Substitutions in an antibody Fv against a LuxR family protein

The target is a LuxR family bacterial regulatory protein from Burkholderia oklahomensis, or possibly one domain of it.

Here is its sequence: MQALSSAAAPEPAVTLSPRERQVLNRVVRGRTSARIAEWLHLSVETVETYRLRLMRKLGVGDITGLMRLASKEGMPDTGNG

And here is the starting antibody Fv, numbered sequentially along each chain: VH: QVQLVQSGAEVKKPGSSVKVSCKASGYTFTNNFSNWVRQAPGQGLEWMGWIFPGNSSAYYNPKFKGRVTITADKSTSTAYMELSSLRSEDTAVYYCARGGRVIIIDYWGQGTTVTVSS VL: DIVMTQSPDSLAVSLGERATINCRSSQSLLDDEGDNELEWYQQKPGQPPKLLIYKASNRFSGVPDRFSGSGSGTDFTLTISSLQAEDVAVYYCFHDLSLPLTFGGGTKVEIK

In silico complex, binder last:
Amino acid sequence: MQALSSAAAPEPAVTLSPRERQVLNRVVRGRTSARIAEWLHLSVETVETYRLRLMRKLGVGDITGLMRLASKEGMPDTGNG
Amino acid sequence: QVQLVQSGAEVKKPGSSVKVSCKASGYTFTNNFSNWVRQAPGQGLEWMGWIFPGNSSAYYNPKFKGRVTITADKSTSTAYMELSSLRSEDTAVYYCARGGRVIIIDYWGQGTTVTVSS
Amino acid sequence: DIVMTQSPDSLAVSLGERATINCRSSQSLLDDEGDNELEWYQQKPGQPPKLLIYKASNRFSGVPDRFSGSGSGTDFTLTISSLQAEDVAVYYCFHDLSLPLTFGGGTKVEIK
Repeated sequence: MQALSSAAAPEPAVTLSPRERQVLNRVVRGRTSARIAEWLHLSVETVETYRLRLMRKLGVGDITGLMRLASKEGMPDTGNG
Repeated sequence: QVQLVQSGAEVKKPGSSVKVSCKASGYTFTNNFSNWVRQAPGQGLEWMGWIFPGNSSAYYNPKFKGRVTITADKSTSTAYMELSSLRSEDTAVYYCARGGRVIIIDYWGQGTTVTVSS
Repeated sequence: DIVMTQSPDSLAVSLGERATINCRSSQSLLDDEGDNELEWYQQKPGQPPKLLIYKASNRFSGVPDRFSGSGSGTDFTLTISSLQAEDVAVYYCFHDLSLPLTFGGGTKVEIK
């Protein structure tokens, strides 16, 4: 769950897999799920799965929120990385 | 303990709007999703959308085609769902529900009955 | 949209006997991390739904051992091993794999 105790340390950075990072990078550039699927050789359904997982991991409710978060802080590992 | 307390029953005319409130306690409101789900009489459950109150980002189920708006007031730990251009088929019980990042819907409010009739 | 299909629509089971509820999704709910993104909810008459099972097979806090979930991919089962009177309810499956999120149509369980 968490890498560190919330009582003793700052909240741990969110860890994204290489595939999650690839999807996030293209989402923030405004790519559609279809274009991301073509680029990464995945189904559109699989890309949609990654989009939801990214929203859950990063604490945002929509794609615009993902784009805003990623552009301000790069990856949402809270700048500890 | 997690608690979600919703506003009282509403009777509305077709074409009007309703705004249902959901006051949260017992958890960090800004760091958890707030979902809205409805259930028409004798029917199943229908997910309407959600909001992450910490940044106000929200997603709406396309089935409602721009009629639903979900907002949150961080200072009162209260989520809101507004449904506009009401029709008789919008008669339902409306639930708010908390979700974390692992379990998207874990705790539910008591429900708010909205009746749309002429 | 992922379509969630439950069967049967209703069933009557004798007290103490096993109840089996099925849920089929229109696409696989198994993600590349090995999780099936499927939940089961119980809704007793006049009450809001209550979470029973998350990620297909994990019992939520306070849920009795007689409830278990199984299955993977597109086919899932909720089992009540020894039906009790308080288990009379409608049971819903739900996926949280991709937006929008959707519920199954429900299965009503009654005492025979």

Every structure and effect we discuss is predicted, and none comes from a measurement.

In the first trial, heavy-chain Ser57Tyr/light-chain Ser98His is predicted to weaken binding greatly. Heavy-chain Ser57 hydrogen-bonds to the backbone of target Gly61, and light-chain Ser98 rests against target Glu48. Rings may be too bulky for these spots, but the variant cannot be placed reliably, and we cannot separate the two effects. The starting design remains the current lead.

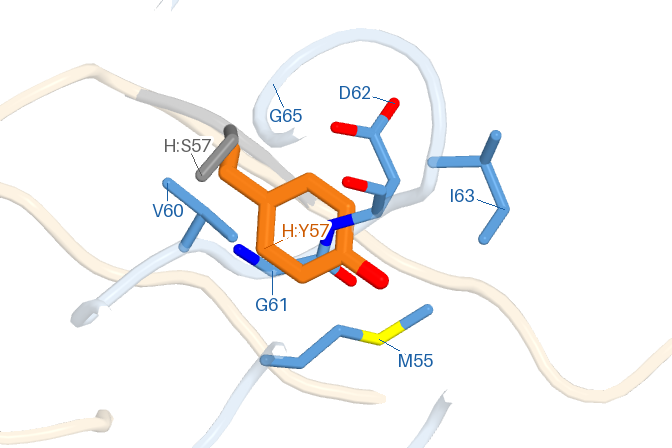
Heavy-chain Ser57Tyr is overlaid on the earlier pose near target Gly61 and Asp62, with the old side chain gray, the new orange and the target blue. Each close-up shows one of several predicted models, with close polar atoms joined by dashes; the discussion ignores those that don't recur across predictions.

Under heavy-chain Asn55Met, the predicted affinity moves upward. The asparagine hydrogen-bonds to the backbone of target Gly59. Methionine gives that up, lies against target Val60, Arg68 and Leu69, and bonds to Arg68 through its own backbone. A long, flexible, nonpolar side chain probably suits this hydrophobic patch better than a short amide. We carry the substitution forward.

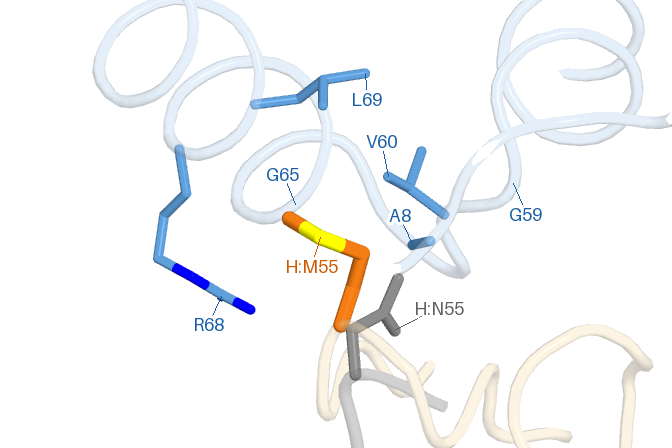
Heavy-chain Asn55Met appears with target Gly59, Val60, Arg68 and Leu69.

The computed affinity conferred by heavy-chain Val102Asp/light-chain Leu97Arg trails far behind that of the current lead. The valine's backbone hydrogen-bonds to target Arg56, and the leucine touches target Thr49. No dependable complex emerges. Both substitutions replace a hydrocarbon with a charge, which may be costly to bury.

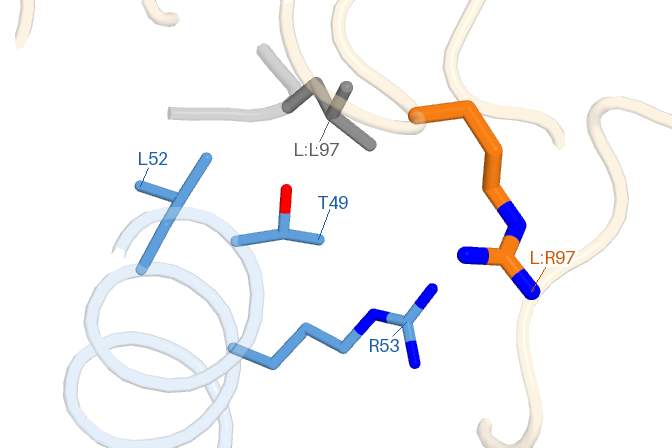
Light-chain Leu97Arg appears with target Thr49, Leu52 and Arg53.

Next to the current lead, the heavy-chain Ala58Glu variant is expected to bind far worse. Alanine only grazes target Gly61 and Asp62, yet this single substitution leaves the binding geometry uncertain. Glutamate may crowd that target loop or be repelled by its Asp62.

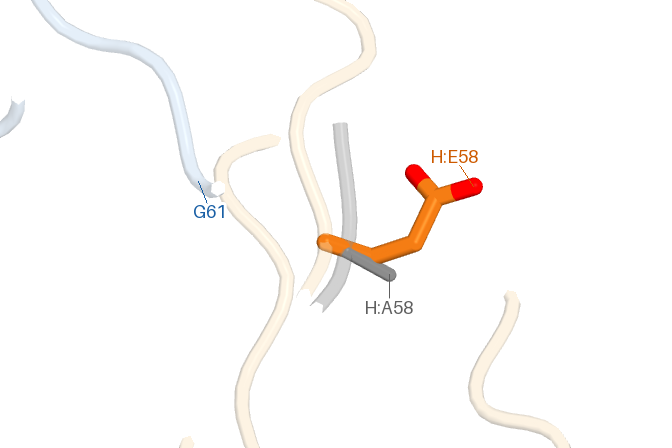
Heavy-chain Ala58Glu is overlaid on the earlier pose beside target Gly61.

Heavy-chain Phe52Glu/light-chain Leu97Lys sharply weakens modelled binding. The phenylalanine covers target Gly59 and Val60, while the leucine meets target Thr49. We have no trustworthy structure afterward, but again charges replace nonpolar surfaces, so lost packing is a reasonable guess.

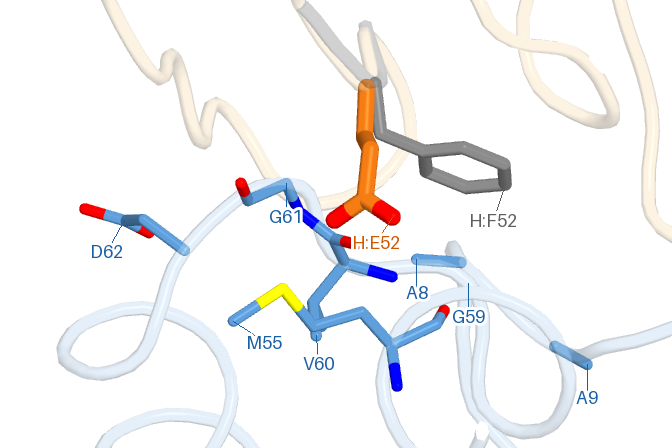
Heavy-chain Phe52Glu is overlaid on the earlier pose near target Gly59 and Val60.

Under heavy-chain Ser56Asp/light-chain Glu37Gln, predicted affinity falls steeply, and the antibody has no clear placement. The serine hardly reaches target Arg68, whereas the glutamate forms a salt bridge with target Arg56. Glutamine keeps the shape but removes the charge. That could explain the loss, although the new aspartate may contribute.

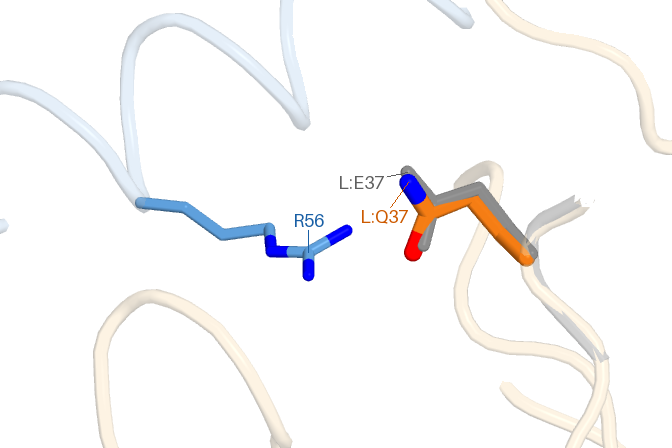
Light-chain Glu37Gln is overlaid on the earlier pose beside target Arg56.

The affinity predicted for light-chain Ser98Thr trails that of the current lead. Serine touches target Glu48, and threonine, with its extra methyl group, touches target Thr49 as well. The contacts do not explain the decline, so notice that an added contact need not help.

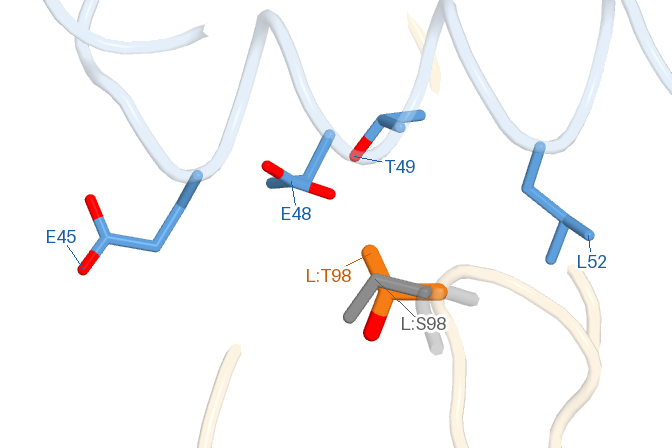
Light-chain Ser98Thr appears with target Glu48 and Thr49.

Compared with the current lead, the heavy-chain Phe52Ile/Ser57Leu variant is predicted to bind much worse. In the lead, the serine hydrogen-bonds to the backbone of target Gly61 and Asp62, and to the Asp62 side chain. Leucine has no hydroxyl for that job, and isoleucine lacks the flat ring that covers target Gly59 and Val60. Either loss might explain why no convincing complex forms.

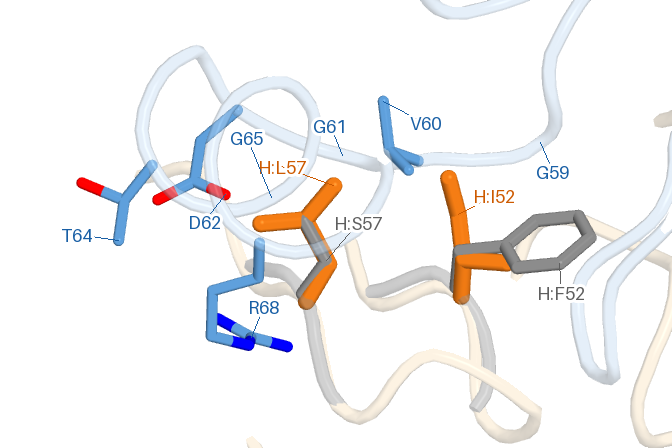
Heavy-chain Phe52Ile/Ser57Leu is overlaid on the earlier pose along target Gly59 to Asp62.

Light-chain Asp32Ser/Leu97Ile strengthens predicted binding. The aspartate hydrogen-bonds to target Tyr50 and forms a salt bridge with target Arg53, while serine simply rests against Tyr50. Isoleucine keeps the leucine's contact with target Thr49. Perhaps this acidic light-chain loop can spare a charge, or perhaps isoleucine fits more snugly; the trial cannot tell us. Both substitutions join the current lead.

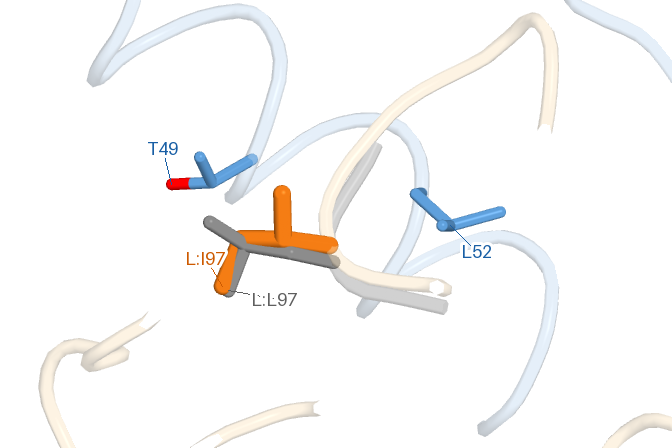
Light-chain Leu97Ile appears with target Thr49 and Leu52.

With heavy-chain Phe52Leu/light-chain Leu99Val, computed affinity moves a long way downward. The phenylalanine lies over target Gly59 and Val60, and light-chain Leu99 nestles against target Leu52 and Met55. The new contacts are uncertain. Both replacements are nonpolar but smaller, which suggests that reach and shape matter at one or both sites.

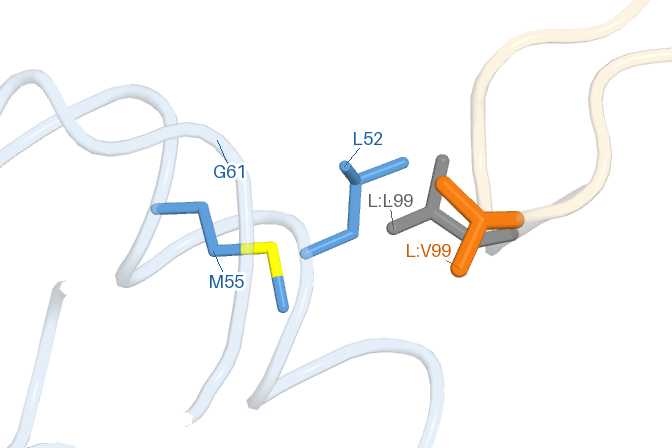
Light-chain Leu99Val is overlaid on the earlier pose near target Leu52 and Met55.

The expected affinity with heavy-chain Trp50His/Val102Ser falls far short of the current lead's. Tryptophan contacts target Leu52 and Gly61 and hydrogen-bonds to the Gly61 backbone, and the smaller histidine may be unable to do both. Serine could in principle keep the valine's backbone bond to target Arg56, but without a reliable structure we cannot check.

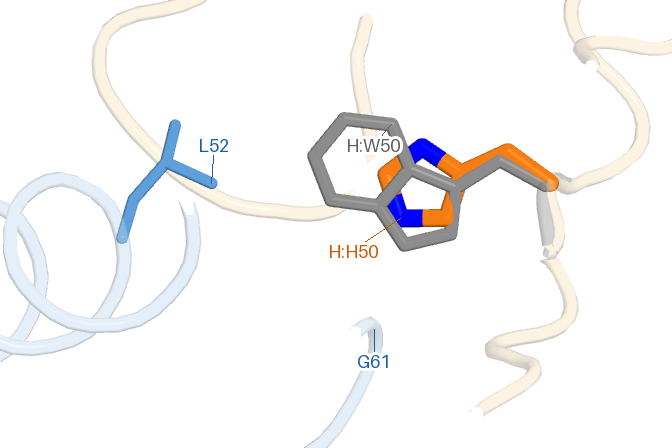
Heavy-chain Trp50His is overlaid on the earlier pose near target Leu52 and Gly61.

Next to the current lead, the heavy-chain Met55Asn variant binds worse in the prediction. Asparagine recovers its bond to the backbone of target Gly59, but loses the methionine's packing against target Ala7, Val60 and Leu69, along with the backbone bond to target Arg68. This reversal supports our reading that nonpolar packing is worth more here, and methionine stays.

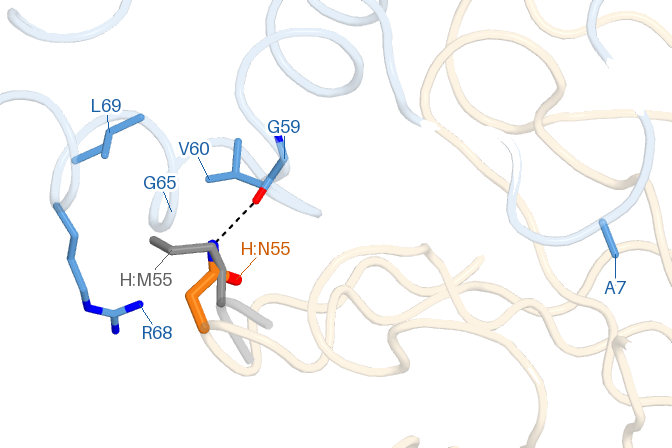
Heavy-chain Met55Asn appears with target Ala7, Gly59, Val60, Arg68 and Leu69.

Heavy-chain Ser56Glu leaves predicted binding about unchanged. You might expect glutamate to pair with target Arg68, but like the serine it only brushes that residue, and no salt bridge appears. We keep the current lead.

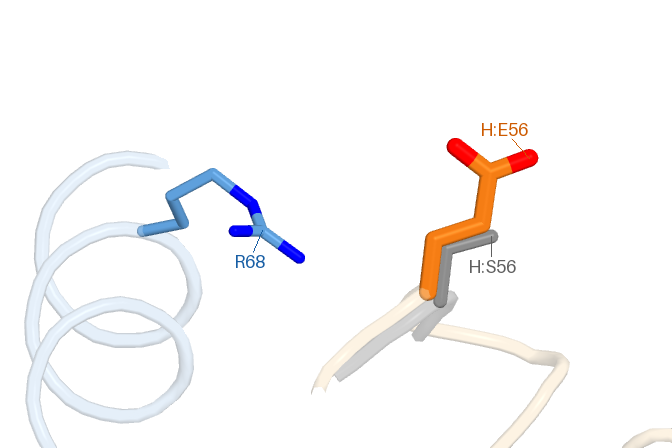
Heavy-chain Ser56Glu appears with target Arg68.

Under heavy-chain Asn31Leu/Phe33Met, modelled affinity drops sharply, with no well-defined arrangement of the partners. The asparagine hydrogen-bonds to target Glu11, which a leucine side chain cannot do. The phenylalanine presses against target Arg56 and Val60, where flexible methionine may be a poor substitute for a rigid ring.

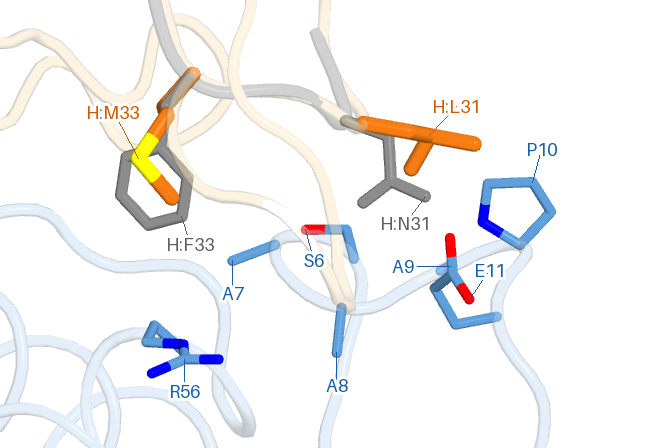
Heavy-chain Asn31Leu/Phe33Met is overlaid on the earlier pose near target Glu11 and Arg56.

The predicted affinity conferred by light-chain Ser32Asp/Glu37Leu lies far below that of the current lead. The serine touches target Tyr50, and the glutamate pairs with target Arg56; the variant's own contacts are unresolved. Earlier leads accommodate light-chain Asp32, so suspicion falls mainly on the lost salt bridge, although Glu37Leu is not tested alone.

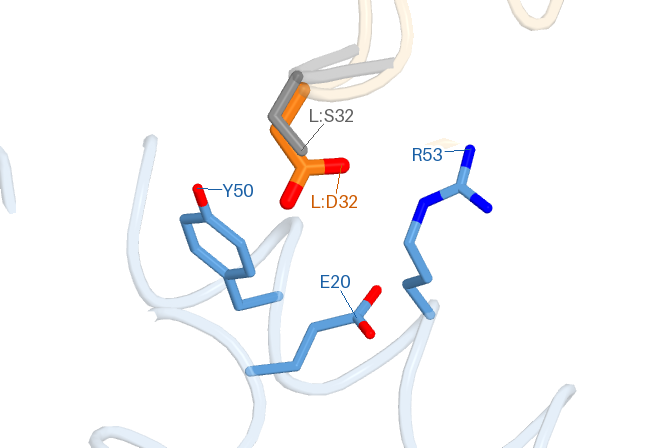
Light-chain Ser32Asp is overlaid on the earlier pose near target Glu20, Tyr50 and Arg53.

Set beside the current lead, the heavy-chain Ser56Glu/Gly100Ser variant is predicted to bind better. Heavy-chain position 56 still only skims target Arg68, and position 100 has no lasting target contact before or after, so the contacts offer no explanation. Since Ser56Glu alone makes little difference, the gain presumably comes from Gly100Ser or from the combination. Serine is less flexible than glycine and might steady its loop. We keep both.

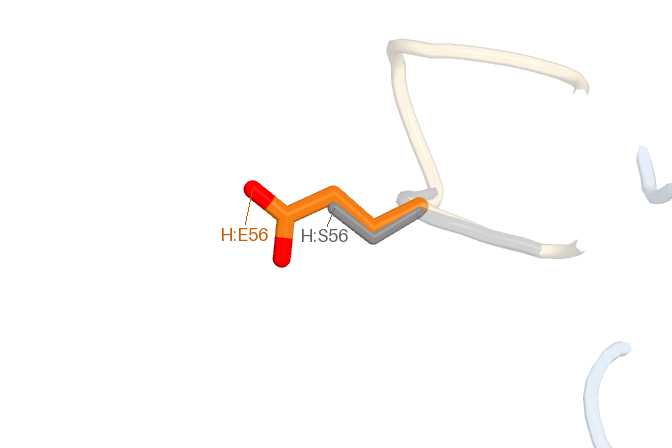
Heavy-chain Ser56Glu appears with no target residue close enough to draw.

Heavy-chain Phe33Ile/light-chain Ser98Val greatly weakens computed binding. The ring lying against target Arg56 and Val60 is removed, and the serine beside target Glu48 gives way to a branched side chain. Both changes echo earlier losses, but the complex is too uncertain to interpret, and either could be responsible.

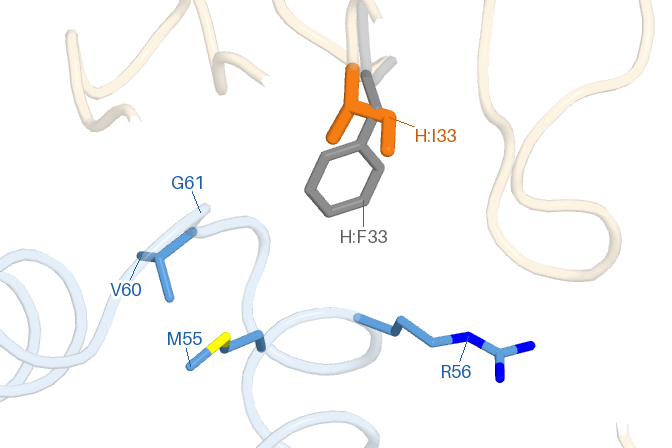
Heavy-chain Phe33Ile is overlaid on the earlier pose near target Arg56 and Val60.

Under heavy-chain Phe52Ile/Arg101Lys, predicted affinity moves far downward, and no credible binding mode remains. The binder's arginine leans on target Arg56, bonds to it through its own backbone, and hydrogen-bonds to the backbone of target Lys57. Lysine keeps the charge but may miss that geometry. The ring over target Gly59 and Val60 also disappears, so we cannot single out lysine.

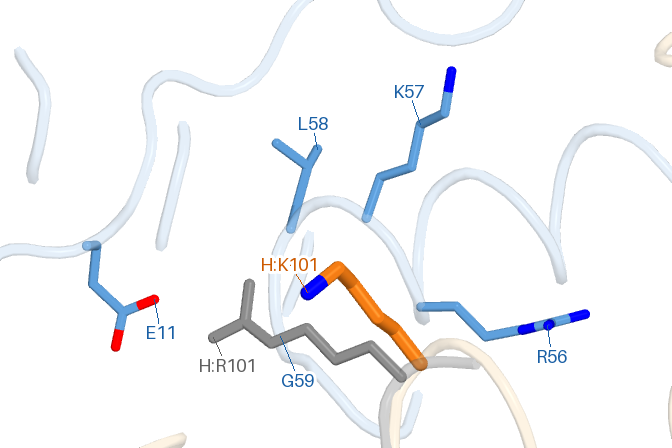
Heavy-chain Arg101Lys is overlaid on the earlier pose near target Arg56 and Lys57.

The best design, then, carries heavy-chain Asn55Met/Ser56Glu/Gly100Ser and light-chain Asp32Ser/Leu97Ile. It is predicted to bind far better than the starting antibody, with moderate confidence in the modelled interface.

Here is its sequence: VH: QVQLVQSGAEVKKPGSSVKVSCKASGYTFTNNFSNWVRQAPGQGLEWMGWIFPGMESAYYNPKFKGRVTITADKSTSTAYMELSSLRSEDTAVYYCARGSRVIIIDYWGQGTTVTVSS VL: DIVMTQSPDSLAVSLGERATINCRSSQSLLDSEGDNELEWYQQKPGQPPKLLIYKASNRFSGVPDRFSGSGSGTDFTLTISSLQAEDVAVYYCFHDISLPLTFGGGTKVEIK

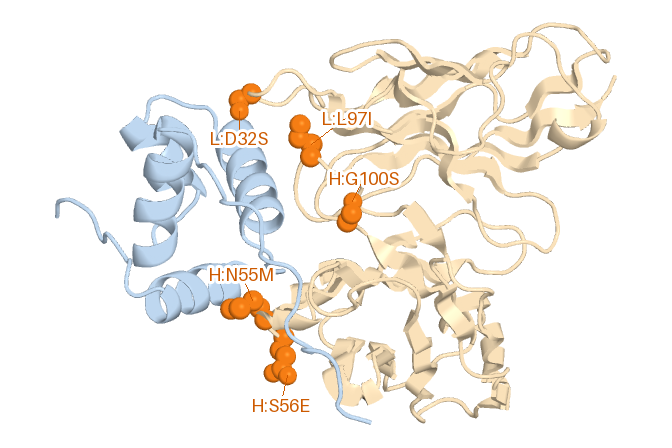
The whole final complex shows the target in pale blue, the binder in pale orange and the side chains changed from the start as orange spheres.

So what does this target want? Along its loop from Gly59 to Asp62, the predictions favor aromatic cover from heavy-chain Phe33, Trp50 and Phe52, with a small hydrogen-bonding serine at heavy-chain position 57. The best-isolated gain is heavy-chain Met55, whose long nonpolar side chain reaches target Val60 and Leu69.

On the neighboring helix, they favor surrounding target Arg56 with the charge of light-chain Glu37, backbone bonds from heavy-chain Arg101 and Val102, and packing from heavy-chain Phe33 and Ile104. Light-chain Asp31 and Glu33 supply acidic partners for target Arg53, while light-chain Ser32 meets target Tyr50. Nonpolar light-chain Ile97 and Leu99 cover target Thr49, Leu52 and Met55, with a small serine between them.

The predictions argue directly against glutamate at heavy-chain position 58 and threonine at light-chain position 98. They also discourage replacing those aromatic rings, enlarging heavy-chain Ser57, neutralizing light-chain Glu37 or putting a positive charge at light-chain position 97, although these lessons come from paired substitutions and are less certain.